# Mutating a nanobody against a bS18 acetyltransferase

The target is [ribosomal protein bS18]-alanine N-acetyltransferase from unclassified candidate division Zixibacteria.

Target sequence: MPDLVEKLTIKNMQPEDVDEVVAIEKQSFSDPWSKENFLAELDLPFSWVWVAKIKNQLTGYCCCWEIEGELQIANLAVHPKFRNQELGRKILQEILNRACQRKVKKVTLEVRESNQFGLKLYYAFGFTEIGRRKRYYQKPVEDGLILAKILE

Starting nanobody, numbered sequentially along the chain: QVQLVESGGGLAQAGGSLRLSCAASGRSIIAYAVAWFRQPPGKEREFVAAGSRGGVQTYYADSVKGRFTISRDNAKNTVYLQMNSLKPEDTAVYYCAAMKFRWSERAEFYDYWGQGTQVTVSS

Structure prediction before any mutation:
């Protein structure tokens, strides 16, 4: 499996992808997005809703919101079987590449303070903590960190 | 910077109806969770209803469930609270509030607030 990342394709999420996305979402988060949430995002003009696949197998997905020169990474996940194989890094890099192409000035996100893998990934890409929301997340109760990266 | 302005408050008789509006400006509200809170006379602000991003999921305090409906009109950048079967205990200043990504029953998580609109329900 050493070449899996090189065969990764990232494309727009389609309605037929959503059931598999929801299954991964439920395995990945204690407060998962619903099928209705994902379907609604497909219809929103300011949403970037992508899947990442290797040989037609769904390995990850993201949802980002572009609003007036700012981008919010609303959801970013990698299938449990493919974690620690640089797929999160590849998806994040593609998000940032497109943000630059679209002249986005600032990228933000919110993350559980205990999410060590996510934090390590975001910090490696030059995100910095700009705020904190005490007891923001539930199940379990946890602070949320607000991270940002300034582009150009 | 989202700015929120409530309207539609006023005097109602018990059993009556009112529709509150929360008009947003500065940014599109569709990307935010939006909630209604209320502050009854002499009491702490309390949760009433919330809609997730896009308005796909809705949540209600037990005291208003079945009587109040939150909705939104994306073209008008406006969120609504339809209040039916009003009771005197619904008397309060009603506030709309917005936050990114997630919704909450806890007021301290909301980043943007309106200035409120008075609802008075007579017996």
């Amino acid at each position: 499996m050493p070449d899996l990342v090189e065969k990764l394709t990232i494309k727009n999420m389609q309605p037929e992808d959503v059931d598999e996305v929801v299954a991964i979402e439920k395995q990945s988060f204690s407060d998962p997005w619903s099928k209705e949430n994902f379907l609604a995002e497909l219809d929103l003009p300011f949403s970037w809703v992508w899947v990442a696949k290797i040989k037609n197998q769904l390995t990850g997905y993201c949802c980002c919101w572009e609003i007036e020169g700012e981008l919010q990474i609303a959801n970013l996940a990698v299938h449990p079987k493919f974690r620690n194989q640089e797929l999160g890094r590849k998806i994040l890099q593609e998000i940032l590449n497109r943000a630059c192409q679209r002249k986005v000035k600032k990228v933000t996100l919110e993350v559980r303070e205990s999410n060590q893998f996510g934090l390590k990934l975001y910090y490696a890409f030059g995100f910095t903590e700009i705020g904190r929301r005490k007891r923001y997340y539930q199940k379990p109760v946890e602070d949320g960190l607000i991270l940002a990266k300034i582009l150009e | 910077q989202v700015q929120l302005v409530e309207s539609g408050g006023g005097l109602a008789q018990a059993g009556g109806s009112l529709r509150l509006s929360c008009a947003a400006s500065g940014r599109s509200i569709i990307a935010y969770a939006v909630a209604w809170f209320r502050q009854p006379p002499g009491k702490e602000r309390e949760f009433v209803a919330a809609g997730s991003r896009g308005g796909v999921q809705t949540y209600y305090a037990d005291s208003v469930k079945g009587r109040f409906t939150i909705s939104r009109d994306n073209a008008k950048n406006t969120v609504y609270l339809q209040m039916n079967s009003l009771k005197p205990e619904d008397t309060a200043v009603y506030y709309c509030a917005a936050m990114k990504f997630r919704w909450s029953e806890r007021a301290e998580f909301y980043d943007y607030w309106g200035q409120g609109t008075q609802v008075t329900v007579s017996s």

Every structure and every change in binding described here is computed, not measured.

1. Introduced into the starting nanobody, our initial reference, p.Gln57Thr/p.Phe101Arg/p.Arg106Asp produces a large loss in predicted binding. In the reference, CDR3's Phe101 rests against target Trp65 and Gln72, while its Arg106 lies against target Arg135 despite their shared charge. The variant cannot be placed reliably, so its contacts are unknown. Putting a charge in the aromatic ring's place is one plausible cause.

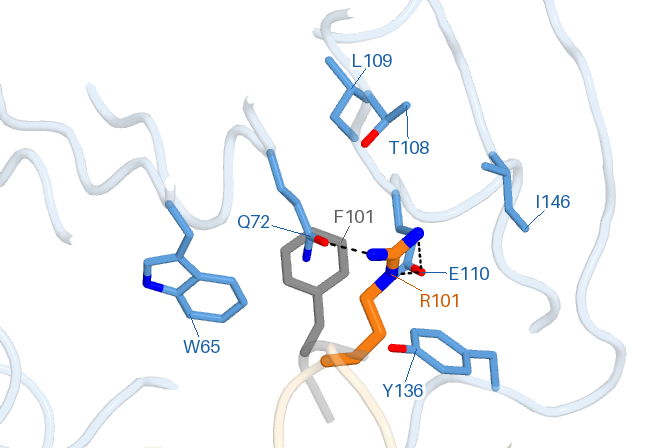
The p.Phe101Arg site, with the old side chain gray, the new one orange, and target residues including Trp65 and Gln72 blue. Each close-up shows one of several predicted models, with close polar atoms joined by dashes; the description keeps to bonds found in a majority of the models.

2. Here's my read on p.Ser28Thr/p.Arg53Pro/p.Met99Ile: probably no real difference in predicted affinity. In CDR2, position 53 gives up a salt bridge to target Glu41, but proline keeps the contact with target Trp65 and adds Phe46. Nonpolar packing may offset the lost charge pair. Binder positions 28 and 99 make no lasting contact before or after, and the reference is unchanged.

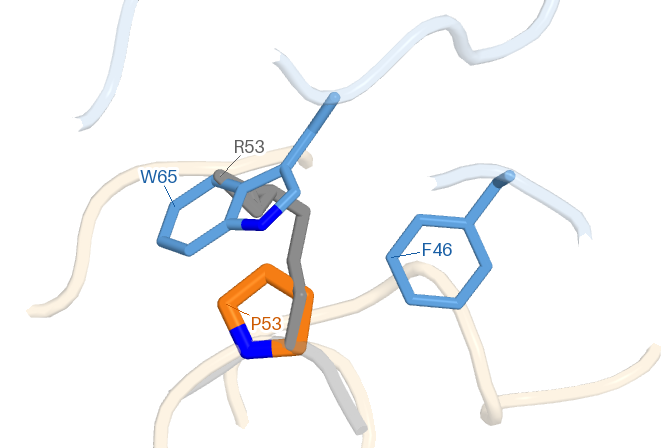
The p.Arg53Pro site beside target Phe46 and Trp65, with the old binder overlaid on the new pose.

3. Note on p.Ser28Thr/p.Ile29Leu/p.Ile30Ser: predicted binding stays put. None of these CDR1 residues engages the target consistently in the reference, which may explain the tolerance. The new Ser30 meets target Phe46 without evident benefit, and the mutations are not kept.

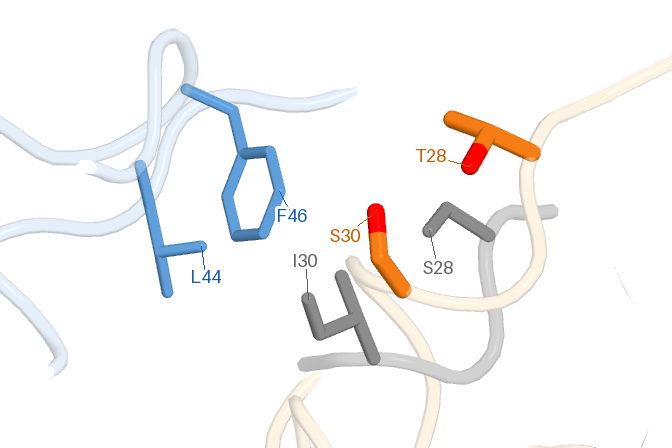
The p.Ile30Ser and p.Ser28Thr sites with target Leu44 and Phe46.

4. It would seem that p.Gly54Val/p.Lys100Leu/p.Phe109Asn leaves modelled affinity higher. In CDR3, Phe109 leans on target Tyr136; its replacement instead lies against target Arg133 and forms backbone-mediated hydrogen bonds with Arg133 and Lys134. Binder Val54 and Leu100 only graze the target. CDR1 also engages, with Ser28 and Ala31 making backbone hydrogen bonds to target Glu68 and Gln72, respectively. The added polar bonds may explain the gain, though no single mutation can be credited. This design becomes the reference.

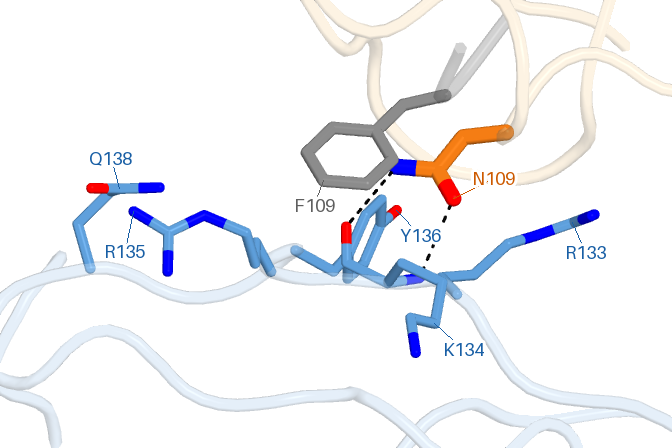
The p.Phe109Asn site with target Arg133, Lys134 and Tyr136.

5. The predicted binding outcome for p.Arg27Ile/p.Arg53Leu/p.Asn109Asp, compared with the reference, is a large loss. CDR1's Arg27 forms salt bridges with target Glu68 and Glu70, which isoleucine cannot do, and binder Leu53 loses touch with target Phe46 and Trp65. Binder Asp109 gains a salt bridge to target Arg133 but drops the asparagine's hydrogen bonds. The pose shifts, and the CDR1 backbone bonds go too. A new charge pair apparently cannot repay all this.

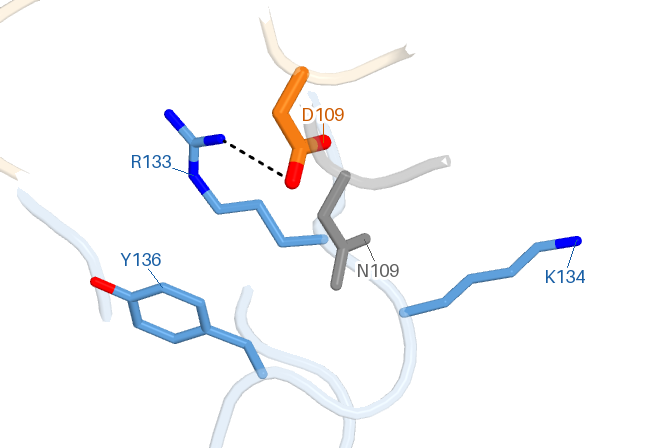
The p.Asn109Asp site with target Arg133, Lys134 and Tyr136.

6. Introduced into the reference, p.Arg27Lys/p.Leu100Ile/p.Arg102Tyr produces a large loss in computed binding. CDR3's Arg102 normally pairs with target Asp31, lies against target Tyr136 and Tyr137, and makes a backbone hydrogen bond to the former tyrosine. Removing its charge is the least conservative change and a reasonable suspect, but no trustworthy pose emerges to test that idea.

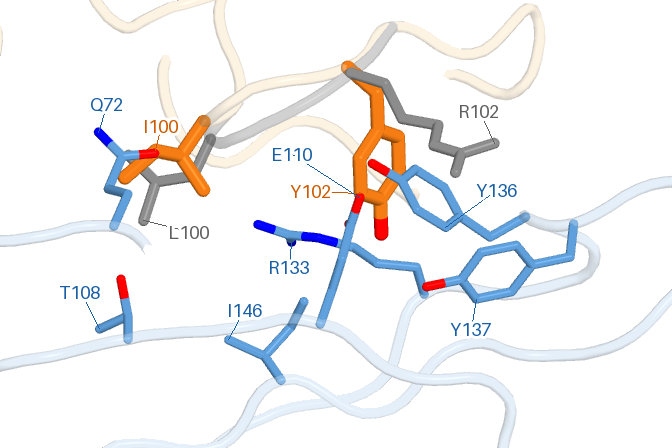
The p.Arg102Tyr and p.Leu100Ile sites, overlaid on the reference pose, with target Gln72, Tyr136 and Tyr137.

7. My read on p.Ala31Leu/p.Leu100Tyr/p.Arg106His: probably a loss in predicted affinity. Binder Leu31 still contacts target Ile67, but the backbone hydrogen bond to target Gln72 disappears, as does that from binder Ser28 to target Glu68. Extra bulk may hold CDR1 away from these partners. Meanwhile, binder Tyr100 makes only glancing contacts, and His106 merely brushes target Arg135.

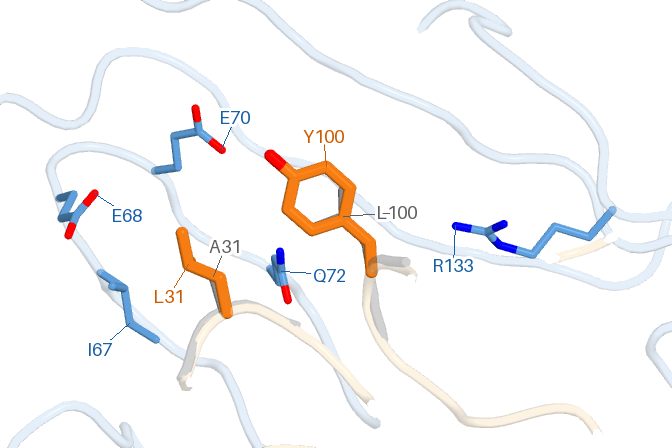
The p.Ala31Leu and p.Leu100Tyr sites with target Ile67, Glu70 and Gln72.

8. Note on p.Ala31Gly/p.Arg53Pro/p.Leu100Gln: modelled binding holds about level. Binder Gly31 loses contact with target Ile67 but keeps the bond to Gln72, which needs only the binder's backbone. Binder Pro53 stays on target Trp65, and the new Gln100 hydrogen-bonds to target Gln72. Elsewhere, binder Val54 reaches target Phe46, while Arg27 loses its bridge to target Glu68. These exchanges seem to cancel, and design 4 remains the reference.

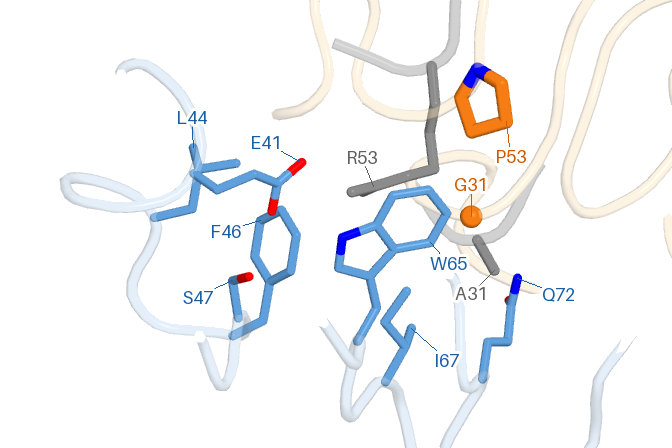
The p.Ala31Gly and p.Arg53Pro sites with target Phe46, Trp65, Ile67 and Gln72.

9. It would seem that p.Arg53Ser/p.Leu100Lys/p.Asn109Gln leaves predicted affinity much lower. Binder Ser53 hardly reaches target Trp65, where arginine covers both that ring and Phe46. Binder Lys100 gains a salt bridge to target Glu70, and Gln109 preserves the bonds to target Arg133 and Lys134. However, CDR1 loses its backbone bonds to target Glu68 and Gln72. That loss and the thinner packing at binder position 53 may outweigh the new bridge.

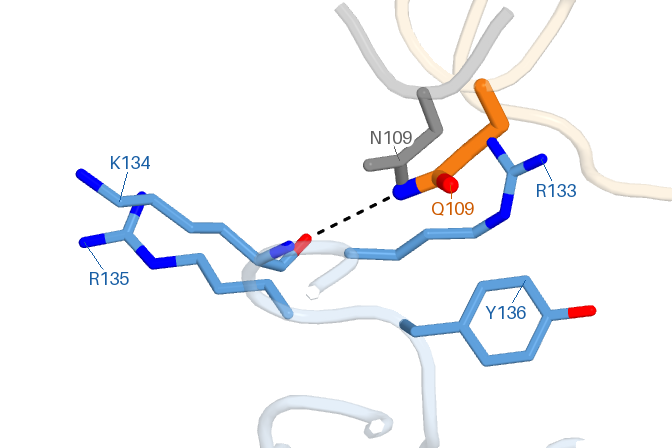
The p.Asn109Gln site with target Arg133, Lys134 and Tyr136.

10. The computed binding outcome for p.Ser28Lys/p.Ala31Gly/p.Arg53Pro, set against the reference, is a gain. Binder Lys28 keeps the backbone bond to target Glu68 and adds packing against it and Ile67. Binder Gly31 and Pro53 hold target Gln72 and Trp65, respectively, as in design 8. The advantage over that design therefore seems to come from adding Lys28, retaining Leu100, or both. All three mutations enter the reference.

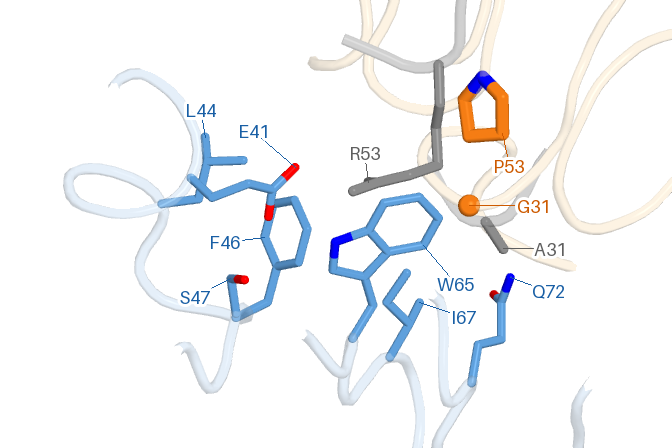
The p.Arg53Pro and p.Ala31Gly sites with target Phe46, Trp65, Ile67 and Gln72.

11. Introduced into the reference, p.Val56Leu/p.Leu100Tyr/p.Phe101Trp produces a steep drop in predicted binding. Binder Phe101 nestles among target Gln72, Thr108, Leu109 and Glu110. Tryptophan lies toward target Trp65 and Ile67 instead, hydrogen-bonding to Gln72 and Thr108, while binder Tyr100 bonds to target Glu70 and Leu56 meets target Ala40. Yet the CDR1 backbone bonds vanish, along with the bridge from binder Arg102 to target Asp31. The larger rings may win their contacts by displacing their neighbours.

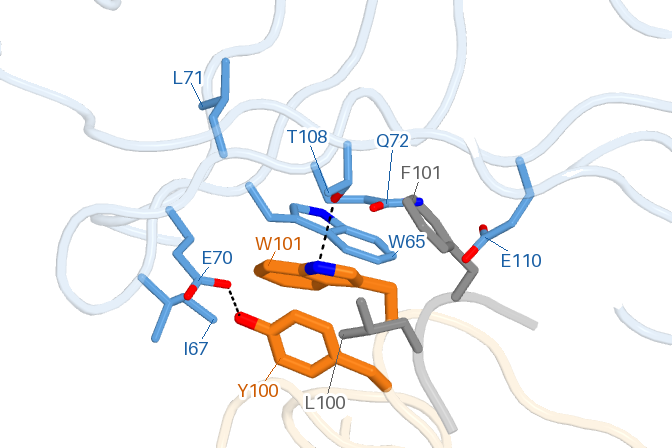
The p.Phe101Trp and p.Leu100Tyr sites with target Trp65, Glu70, Gln72 and Thr108.

12. Here's my read on p.Ile30Asp/p.Leu100Gly/p.Arg106Thr: probably a large loss in modelled affinity. Binder Ile30 sits against target Phe46 and Ile67; aspartate keeps only the former and brings a charge to a nonpolar patch. Binder Gly100 may loosen CDR3, and Thr106 only skims target Lys134 and Arg135. Binder Val54 also leaves target Trp65. Any of these could contribute.

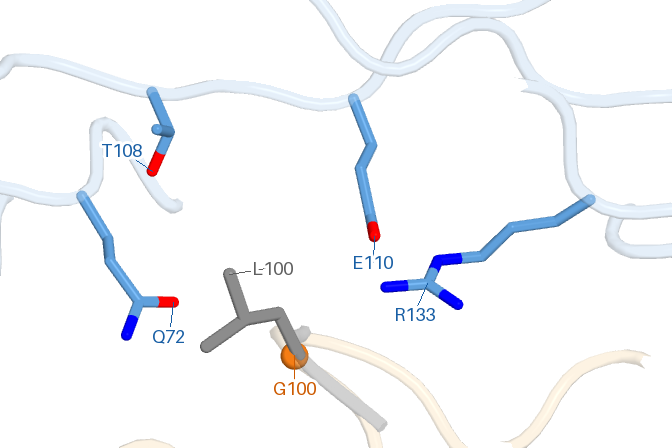
The p.Leu100Gly site with target Gln72, Thr108, Glu110 and Arg133.

13. Note on p.Pro53Ile/p.Phe101Leu/p.Ser104Asn: predicted binding goes down sharply. Binder Ile53 maintains contact with target Trp65, and Asn104 adds a hydrogen bond to the backbone of target Tyr136. Binder Leu101 trades target Thr108 and Leu109 for Trp65 and Ala74, while binder Glu108 leaves target Lys134. A poorer fit at position 101 is plausible, but the contacts do not clearly explain so large a drop.

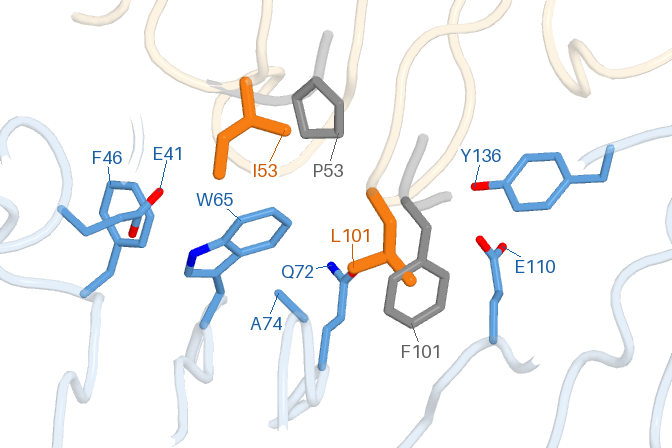
The p.Phe101Leu and p.Pro53Ile sites with target Trp65, Gln72, Ala74 and Glu110.

14. It would seem that p.Met99Gly/p.Ser104Gly/p.Arg106Leu leaves computed affinity far lower. In the reference, binder Met99 rests on target Arg133 and Tyr136, and binder Arg106 on target Arg135. Glycine removes the methionine side chain, and two new glycines could make CDR3 too flexible to hold its shape. This remains conjecture, since the variant's placement is uncertain.

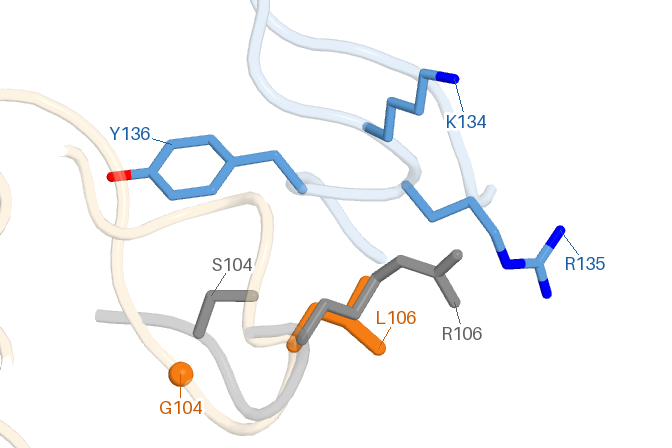
The p.Arg106Leu and p.Ser104Gly sites, overlaid on the reference pose, with target Lys134, Arg135 and Tyr136.

15. The predicted binding outcome for p.Lys28Ser/p.Val56Phe/p.Gln57Lys, relative to the reference, is a gain. In CDR2, Val56 only brushes target Asn37, whereas phenylalanine spreads over target Ala40, Glu41 and Leu44, on a helix and the adjoining loop. Binder position 57 exchanges a hydrogen bond to target Asn37 for a salt bridge to Asp31 and a bond to the backbone of Pro32. Restored binder Ser28 loses the lysine's packing but still bonds to target Glu68, so the CDR2 pair likely supplies the gain. These mutations are kept.

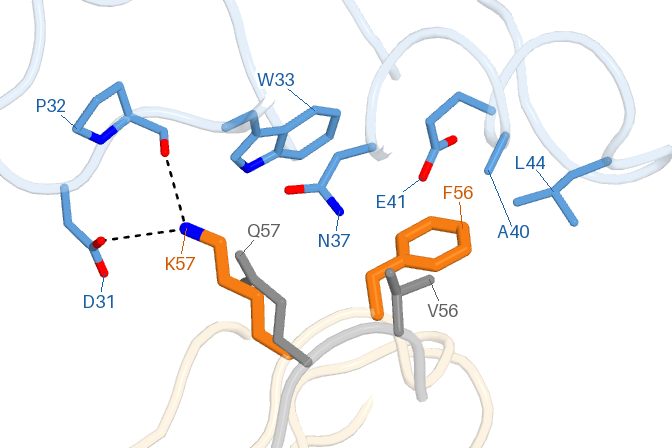
The p.Val56Phe and p.Gln57Lys sites with target Asp31, Pro32, Ala40, Glu41 and Leu44.

Design 15 is the best overall and is predicted to bind far better than the start, with a confidently modelled interface. It carries p.Ala31Gly/p.Arg53Pro/p.Gly54Val/p.Val56Phe/p.Gln57Lys/p.Lys100Leu/p.Phe109Asn.

Final sequence: QVQLVESGGGLAQAGGSLRLSCAASGRSIIGYAVAWFRQPPGKEREFVAAGSPVGFKTYYADSVKGRFTISRDNAKNTVYLQMNSLKPEDTAVYYCAAMLFRWSERAENYDYWGQGTQVTVSS

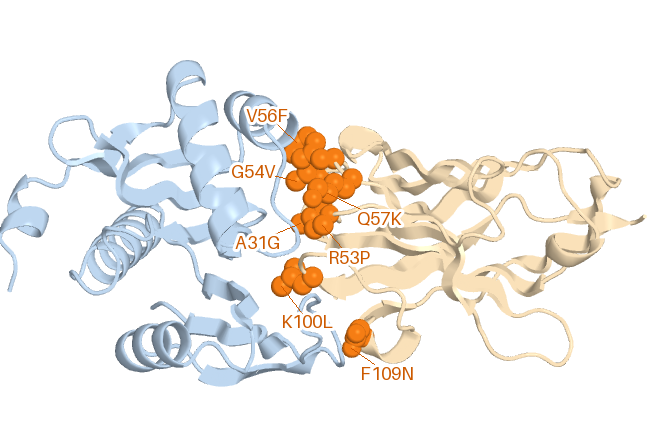
The final complex, with the target pale blue, the binder pale orange, and side chains that differ from the start as orange spheres.

What does this target want from a binder? Mutations are tested in groups, so each preference is an inference. In CDR1, the predictions favor Arg27 facing target Glu68 and Glu70, nonpolar Ile30 on target Phe46 and Ile67, and a small residue at 31 that lets the backbone reach target Gln72. In CDR2, they favor compact Pro53 and Val54 at the target's Phe46 and Trp65 patch, an aromatic ring at 56, and a positive charge at 57 near target Asp31.

In CDR3, they favor Met99 and Leu100 for packing, Phe101 against target residues 108 to 110, Arg102 pairing with target Asp31, and Asn109 bonding to target Arg133 and Lys134. Every design replacing binder Phe101 or Arg106 fares worse, even though the latter sits beside a like charge. The predictions argue against adding glycines to CDR3, adding bulk at binder positions 31, 100 or 101, and buying a new salt bridge at the cost of existing backbone hydrogen bonds.